A leucine on an exposed β-strand marks the binding site on this target, pyridoxamine 5'-phosphate oxidase from Actinopolymorpha. Around it lie neighboring strands and a loop.

Target sequence: MSHNQQAVELSQAECLHLLNETFTGRVVHTHNALPEVEPVAYVMVGTSAVVRTAPGSSLANTLDQTIVAFEVDSVSSDLCDGWTVTGVGSAVLVTDPCRYLAGHSLPPAWKDGDETSAFVRIRLQLVHGRRLTTRPATVPAGADGVETAPAAWLWTELP

Starting 64-residue minibinder: SEVLSVDAHEYATVILEIYAKRAAKGMTDKEIHADQRRFFKELIELVKEGDEEKIKELRKKYLN

Co-folded model of the target and the binder:
Amino acid sequence: MSHNQQAVELSQAECLHLLNETFTGRVVHTHNALPEVEPVAYVMVGTSAVVRTAPGSSLANTLDQTIVAFEVDSVSSDLCDGWTVTGVGSAVLVTDPCRYLAGHSLPPAWKDGDETSAFVRIRLQLVHGRRLTTRPATVPAGADGVETAPAAWLWTELP
Amino acid sequence: SEVLSVDAHEYATVILEIYAKRAAKGMTDKEIHADQRRFFKELIELVKEGDEEKIKELRKKYLN
């Protein structure tokens, strides 16, 4: 039985809130005719995910001027609860990182002023999120002793 | 920049499919990325208007 998708979908505000409280995600893009998934650290600046690329990495140039997907998720350690947020939008090189990032709260690792790093801004122009649940809210906790199901089988297909 | 709440996962899939079809025809990455940006720009405007039928036609245009 498929879930009622309206009941499990996150609002735009909830998606943006979760993105602001999370700092690791995945960029999905195509490079040399292959789909690639790149795990990244990021921070939100407005509605954009900003990624610092490793020194010496060509990732920023590879992503510049492309349309990418960006995905973030979290699953509780007992696999009972979680969520996923997927965004789609343009990725662009940040041409003046010091100016662009001025006045924003930055992770400590970004505050070292390393000028060899490059930054990519991913505009999250489309966003969709879903909440995971293991049971209906009306099921009493611990009543049946059933082990909590893994989060992965609770995800529904997107509409 | 404005954030639109729509089926982002489905459109991420469309972006990948556009790449695959164009690469099979021998287009360069630069040309394909430009085509993807064009698709996405048109998509965003249609999503703002809420015109689902035009969005379906846009997908057909770029995936055929």
């Amino acid at each position: 039985m498929s879930h009622n998708q309206q009941a499990v979908e996150l609002s735009q505000a909830e998606c943006l809130h979760l993105l602001n409280e999370t700092f690791t995600g995945r960029v999905v893009h195509t490079h040399n005719a292959l789909p690639e998934v790149e795990p990244v650290a990021y921070v939100m600046v407005g509605t954009s995910a900003v990624v610092r690329t490793a020194p010496g990495s060509s990732l920023a140039n590879t992503l510049d001027q492309t349309i990418v997907a960006f995905e973030v998720d979290s699953v509780s350690s007992d696999l009972c609860d979680g969520w996923t947020v997927t965004g789609v939008g343009s990725a662009v090189l940040v041409t003046d990182p010091c100016r662009y990032l001025a006045g924003h709260s930055l992770p400590p690792a970004w505050k070292d002023g390393d000028e060899t790093s490059a930054f990519v801004r991913i505009r999250l122009q489309l966003v969709h999120g879903r909440r995971l649940t293991t049971r209906p809210a009306t099921v009493p906790a611990g009543a049946d002793g059933v082990e909590t199901a893994p989060a992965a089988w609770l995800w529904t297909e997107l509409p | 920049s404005e954030v639109l709440s729509v089926d982002a996962h489905e459109y991420a899939t469309v972006i990948l499919e556009i790449y695959a079809k164009r690469a099979a025809k021998g287009m360069t990455d630069k040309e394909i990325h430009a085509d993807q940006r064009r698709f996405f720009k048109e998509l965003i405007e249609l999503v703002k208007e809420g015109d689902e039928e035009k969005i379906k036609e846009l997908r057909k245009k770029y995936l055929n």

That leucine is the target's L126. The binder meets the site with an N-terminal loop and two helices, and each step mutates the running best, initially the starting design. All structures and binding outcomes here are computational predictions, and none has been measured.

Problem: The binder's L4 pairs with the backbone of the target's Q125 and V127, while F40 in helix 2 covers target I67, V88, G89, Q125 and L126. What does L4I/F40T do?

Solution: It ranks far worse, with no reliable placement on the target. Small, polar threonine is probably a poor cover for this largely hydrophobic patch, though L4I may contribute.

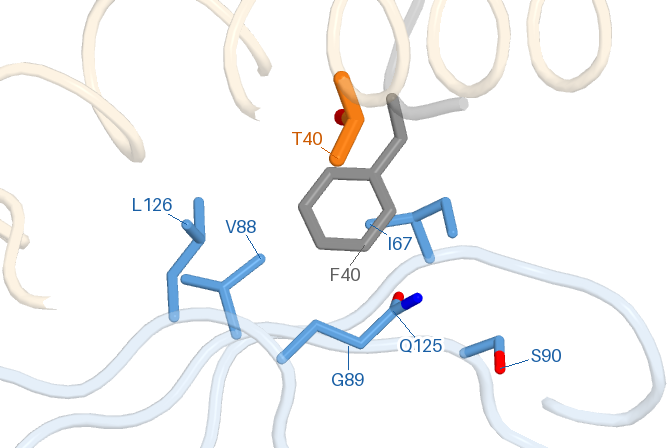
F40T near target I67, V88 and L126, with the old side chain gray, the new one orange and target residues blue. In every panel, a dashed line is a polar contact in that particular model; only those that persist from model to model count as bonds in the text.

Problem: In binder helix 1, H9 grazes target T86, E10 has no lasting contact, and I15 rests on target I67. How does H9N/E10K/I15A fare?

Solution: It underperforms in silico, and its binding mode is uncertain. Alanine may be too short to reach the target's I67.

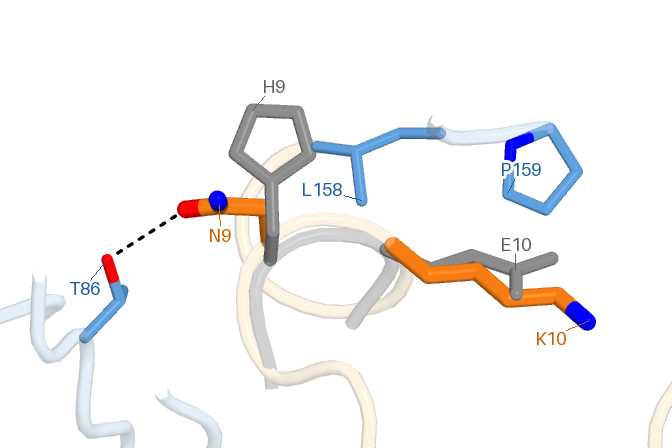
H9N and E10K beside target T86, L158 and P159.

Problem: The binder's V3 touches target Q12, T47 and V127, and A8 sits against target T86, L126 and V127. What comes of V3N/A8F?

Solution: The variant scores below the running best and finds no convincing position. A phenyl ring may crowd the strands, while asparagine gives up a nonpolar surface.

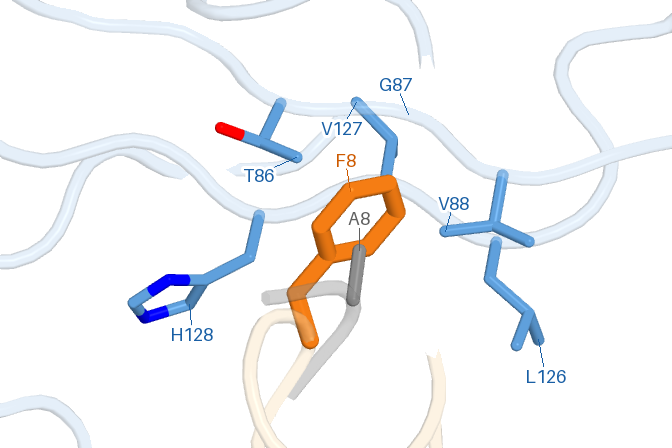
A8F, overlaid on the earlier design's pose, near target T86, L126 and V127.

Problem: In helix 2, Q36 skims target I67, R37 hydrogen-bonds to the backbone of target Q65, and F40 covers the hydrophobic patch. What about Q36K/R37K/F40L?

Solution: By the model, binding is less likely, and the interface is unresolved. Lysine may not reproduce arginine's hydrogen bond, and leucine offers less surface than phenylalanine.

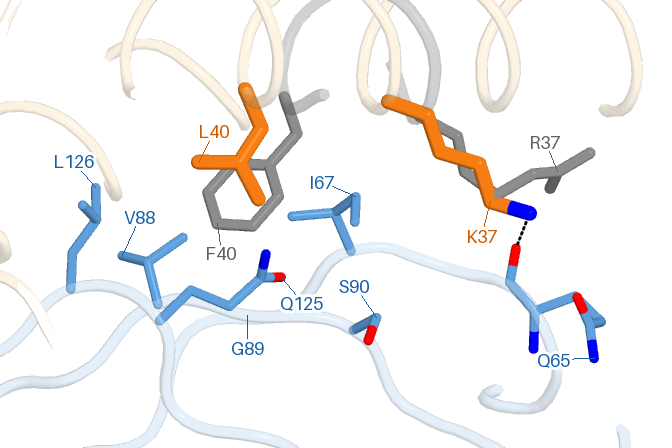
F40L and R37K with target Q65, I67 and L126.

Problem: The binder's S5 brushes target Q12 and V127, while F40 and I44 share target L126. Where does S5A/F40I/I44V land?

Solution: It ranks worse, without a trustworthy complex. Shrinking both helix residues plausibly leaves the target's leucine poorly covered.

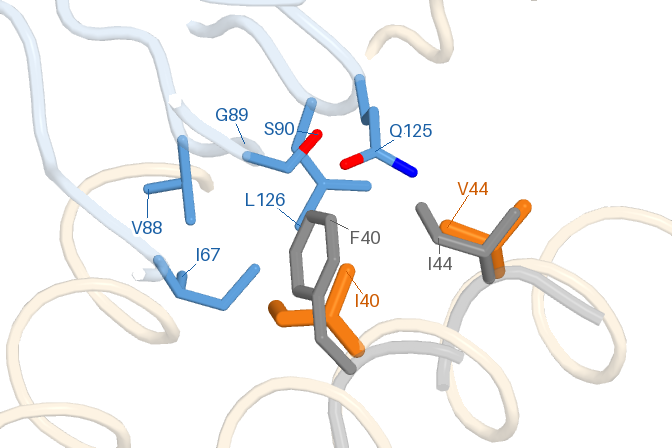
F40I and I44V facing target I67, V88 and L126.

Problem: The binder's E2 lightly meets target Q125, D29 hydrogen-bonds to the backbone of target N32, and H33 leans on target T66. How does E2R/D29M/H33Y compare?

Solution: It is far inferior by the score, and the model cannot place it with confidence. One possible cause is that methionine cannot replace aspartate's hydrogen bond.

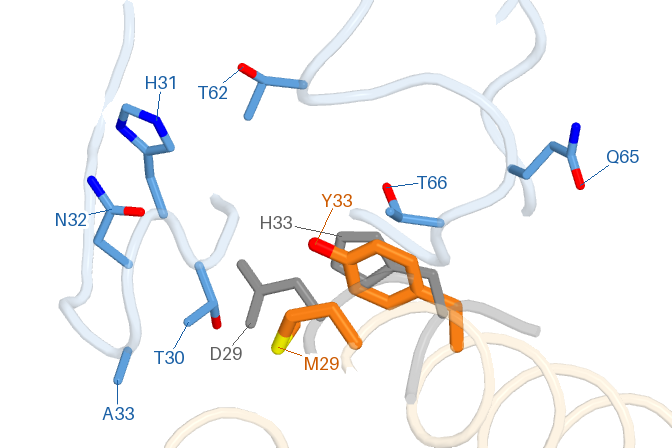
H33Y and D29M near target N32, A33 and T66.

Problem: The binder's I15 contacts target I67, and Y19 lies against target T30 and A33, hydrogen-bonding to the latter's backbone. What follows from I15Y/Y19F?

Solution: The pair underperforms in silico, leaving no dependable structure. Phenylalanine lacks the bonding hydroxyl, and tyrosine may be too bulky at position 15.

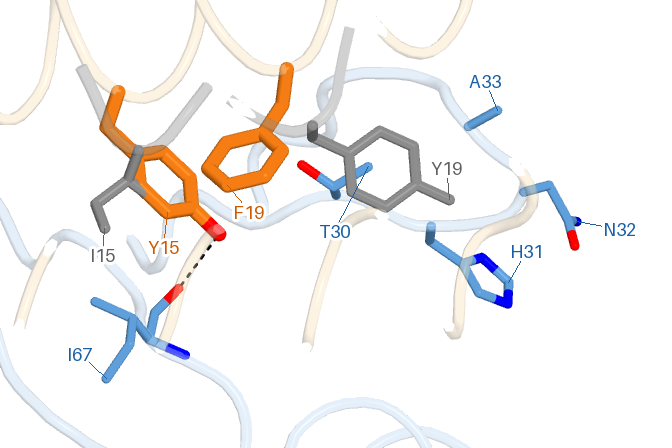
Y19F and I15Y alongside target T30, A33 and I67.

Problem: The binder's E2 grazes target Q125, while F40 and I44 meet around target L126. What is the effect of E2Y/F40H/I44M?

Solution: This step scores far below the running best, with no clear binding mode. Histidine keeps a ring, but is probably too polar for the patch.

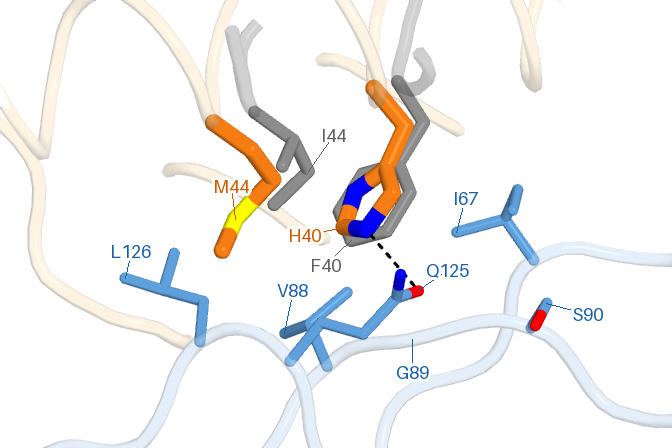
F40H and I44M by target V88, Q125 and L126.

Problem: The binder's A8 and F40 both touch target L126, from different helices. How does A8G/F40L rank?

Solution: Worse, and its placement is uncertain. Glycine removes a packing methyl group and can loosen a helix, which may compound the loss of the ring.

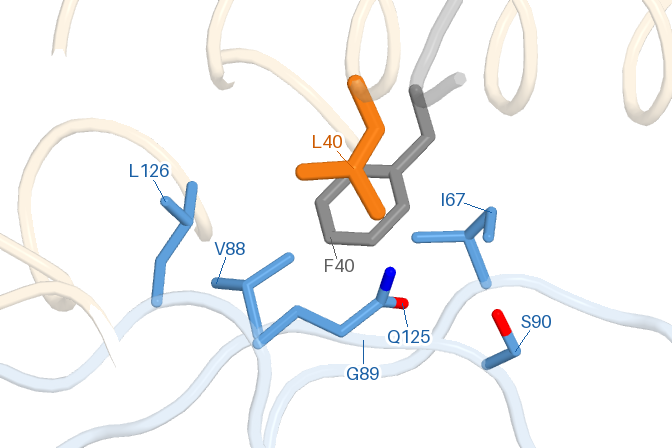
F40L over target I67, V88 and L126.

Problem: The binder's A8 faces target T86, L126 and V127, and Y19 reaches target T30 and A33. What happens with A8V/Y19I?

Solution: The result is inferior by the score. V8 adds target V88 and H128, but I19 keeps its neighbors without the hydrogen bond. Elsewhere, binder L16, D29 and H33 gain contacts around the target's loop, while binder Y11 and I15 leave target L126 and I67. The helices may have shifted unfavorably.

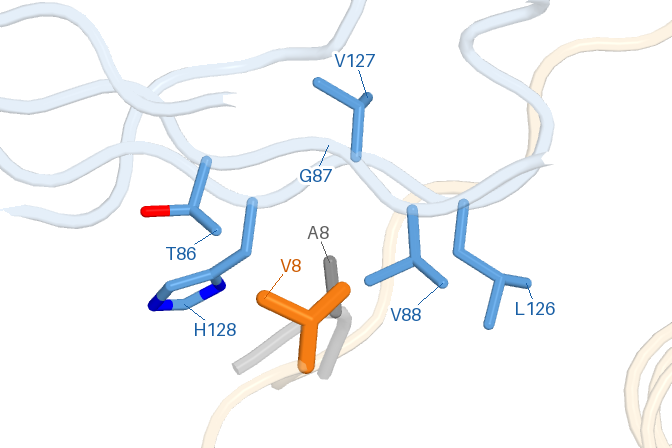
A8V among target T86, V88, L126 and H128.

Problem: The binder's A8 sits against target L126, which L43 only skims. What does A8V/L43F bring?

Solution: It is less likely to bind, by the model, and yields no reliable contacts. Position 8 may have little spare room, though it never changes alone.

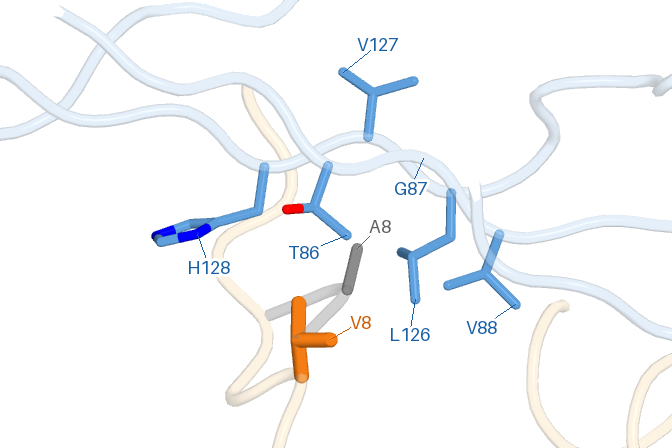
A8V next to target T86, L126 and V127.

Problem: The binder's V3 rests on target Q12, T47 and V127, and F40 spans the patch from target I67 to L126. How does V3Q/F40M do?

Solution: It ranks about level, so the starting design stays. Q3 retains only a faint touch on target Q12, while M40 keeps the patch except target G89. Long, flexible methionine seems able to stand in for the ring.

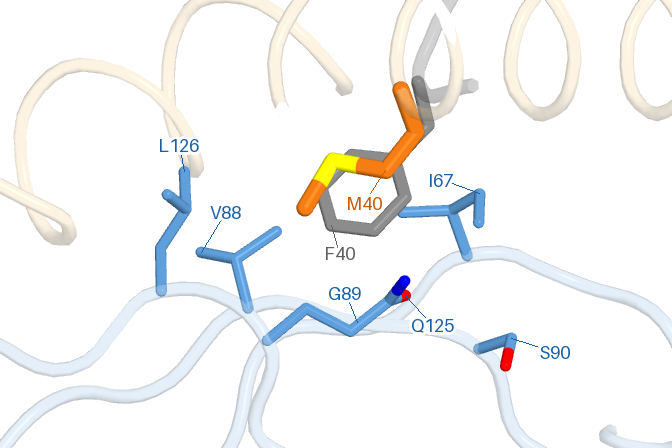
F40M against target I67, V88, Q125 and L126.

Problem: The binder's D7 hardly reaches target H128, and I15 contacts target I67. What results from D7L/I15L?

Solution: The score is essentially unchanged, and neither mutation is kept. L7 settles against target H128, L15 retains target I67, and binder H33 gains a hydrogen bond to the backbone of target T30. These additions apparently bring little net benefit.

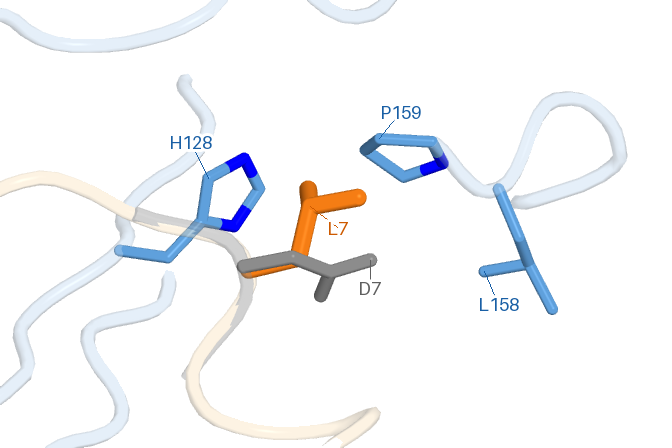
D7L near target H128, L158 and P159.

Problem: In helix 1, H9 and L16 make only glancing contact with target T86 and T30, respectively. What about H9Q/L16F?

Solution: It outperforms the starting design in silico and becomes the running best. Q9 packs against and hydrogen-bonds to target T86, and F16 reaches target V28, H29 and A69. An amide suits threonine's hydroxyl, and the broad ring likely covers surface that leucine misses.

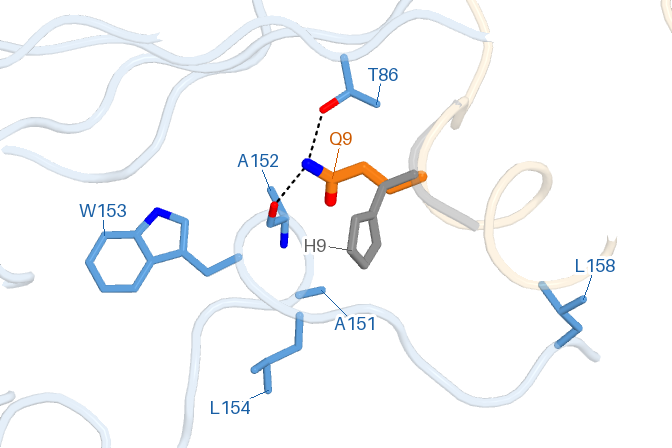
H9Q with target T86, W153 and L154.

Problem: The binder's L4 pairs with the target strand, Q9 bonds to target T86, and F40 covers the hydrophobic patch. Where does L4F/Q9Y/F40W land?

Solution: It scores about even with the running best and is not carried forward. F4 preserves the backbone pairing, and W40 covers the patch while hydrogen-bonding to target Q125. However, Y9 loses target T86 and binder F16 loses target A69, so gains and losses may cancel.

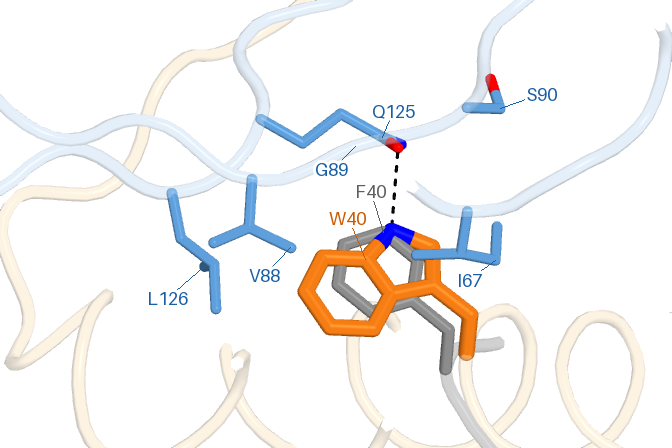
F40W beside target I67, Q125 and L126.

Problem: The binder's V14 has no persistent partner, while F16 lies on target V28, H29 and A69. What does V14I/F16L do?

Solution: This variant ranks worse. I14 remains out of contact, and L16 again just brushes target T30. That suggests the ring accounts for at least part of the gain from H9Q/L16F.

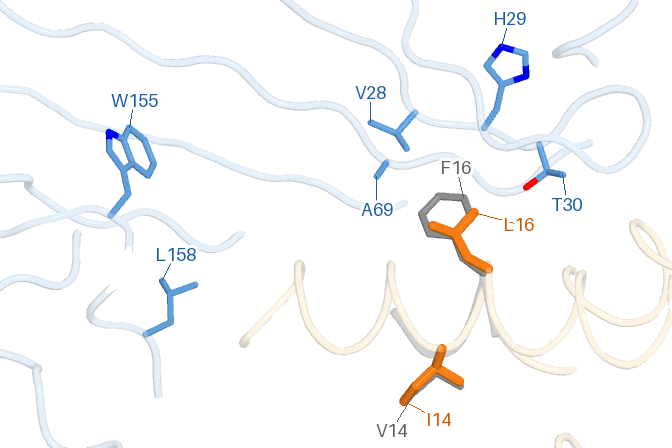
F16L and V14I near target V28, H29, T30 and A69.

Problem: The binder's V6 touches target L126 and pairs with target V127, while Y19 and D29 bond to the backbone of target A33 and N32, respectively. How does V6Y/Y19H/D29E fare?

Solution: It is superior by the score and becomes the running best. Y6 and E29 preserve their predecessors' contacts. H19 keeps the bond to target A33, adds one to target T30 and packs against target H31. Binder F16 gains target T30, while binder Y11 loses target L126. Histidine's compact ring, able to donate and accept hydrogen bonds, may suit this loop, though its effect is not isolated.

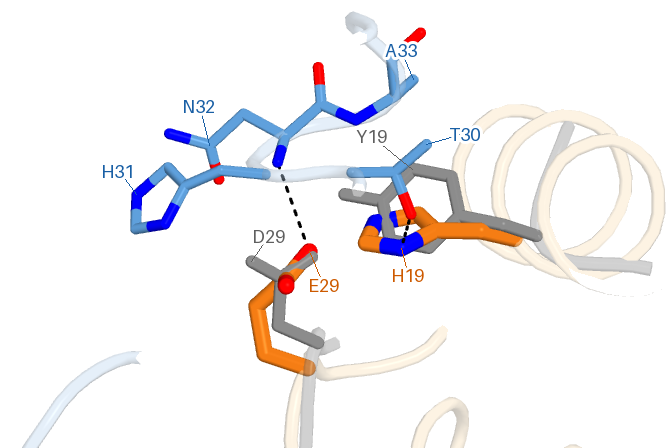
Y19H and D29E at target T30, H31, N32 and A33.

Problem: The binder's Y6 lies on target L126, and Q9 now touches target T86 without a hydrogen bond. What comes of Y6Q/Q9H?

Solution: It scores below the running best. H9 hydrogen-bonds to target T86 and Q6 keeps the backbone pairing, but Q6 no longer covers target L126, which binder Y11 regains. Binder V3 also loses a backbone bond to target Q12, and binder H19 loses target H31. Reduced nonpolar packing at position 6 is a plausible cause.

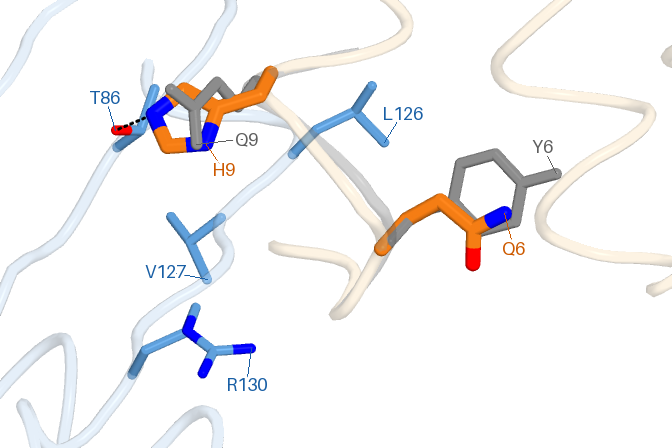
Y6Q and Q9H near target T86, L126 and V127.

The overall best carries V6Y/H9Q/L16F/Y19H/D29E. It ranks far better than the start, and its interface is predicted with confidence.

Final sequence: SEVLSYDAQEYATVIFEIHAKRAAKGMTEKEIHADQRRFFKELIELVKEGDEEKIKELRKKYLN

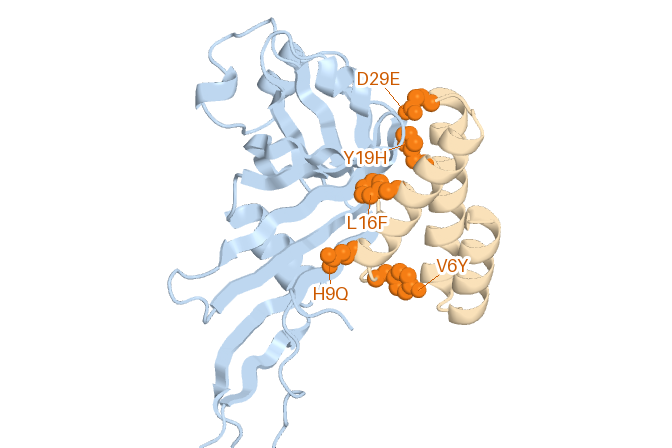
The final complex, with the target pale blue, the binder pale orange and side chains that differ from the start as orange spheres.

The predictions favor a binder that pairs its backbone at positions 4 and 6 with the target's Q125–V127 strand and surrounds target L126 with nonpolar surface, here from binder L4, Y6, A8, F40 and I44. Position 8 appears to suit alanine. Position 40 favors a large hydrophobe: phenylalanine, with methionine or tryptophan apparently tolerated. Near target I67, the preferred designs have an aliphatic residue at 15 and an arginine at 37 that bonds to the backbone of target Q65.

Farther out, the model favors an aromatic ring at binder position 16, glutamine at 9 beside target T86, and hydrogen-bonding side chains at 19 and 29, such as histidine and glutamate, for the target's T30–A33 stretch.

Because every step combines mutations, the things to avoid are inferences: glycine or bulkier residues at 8, smaller or polar residues at 40, glutamine at 6, loss of the ring at 16, and side chains at 19 or 29 that cannot hydrogen-bond to the target's loop.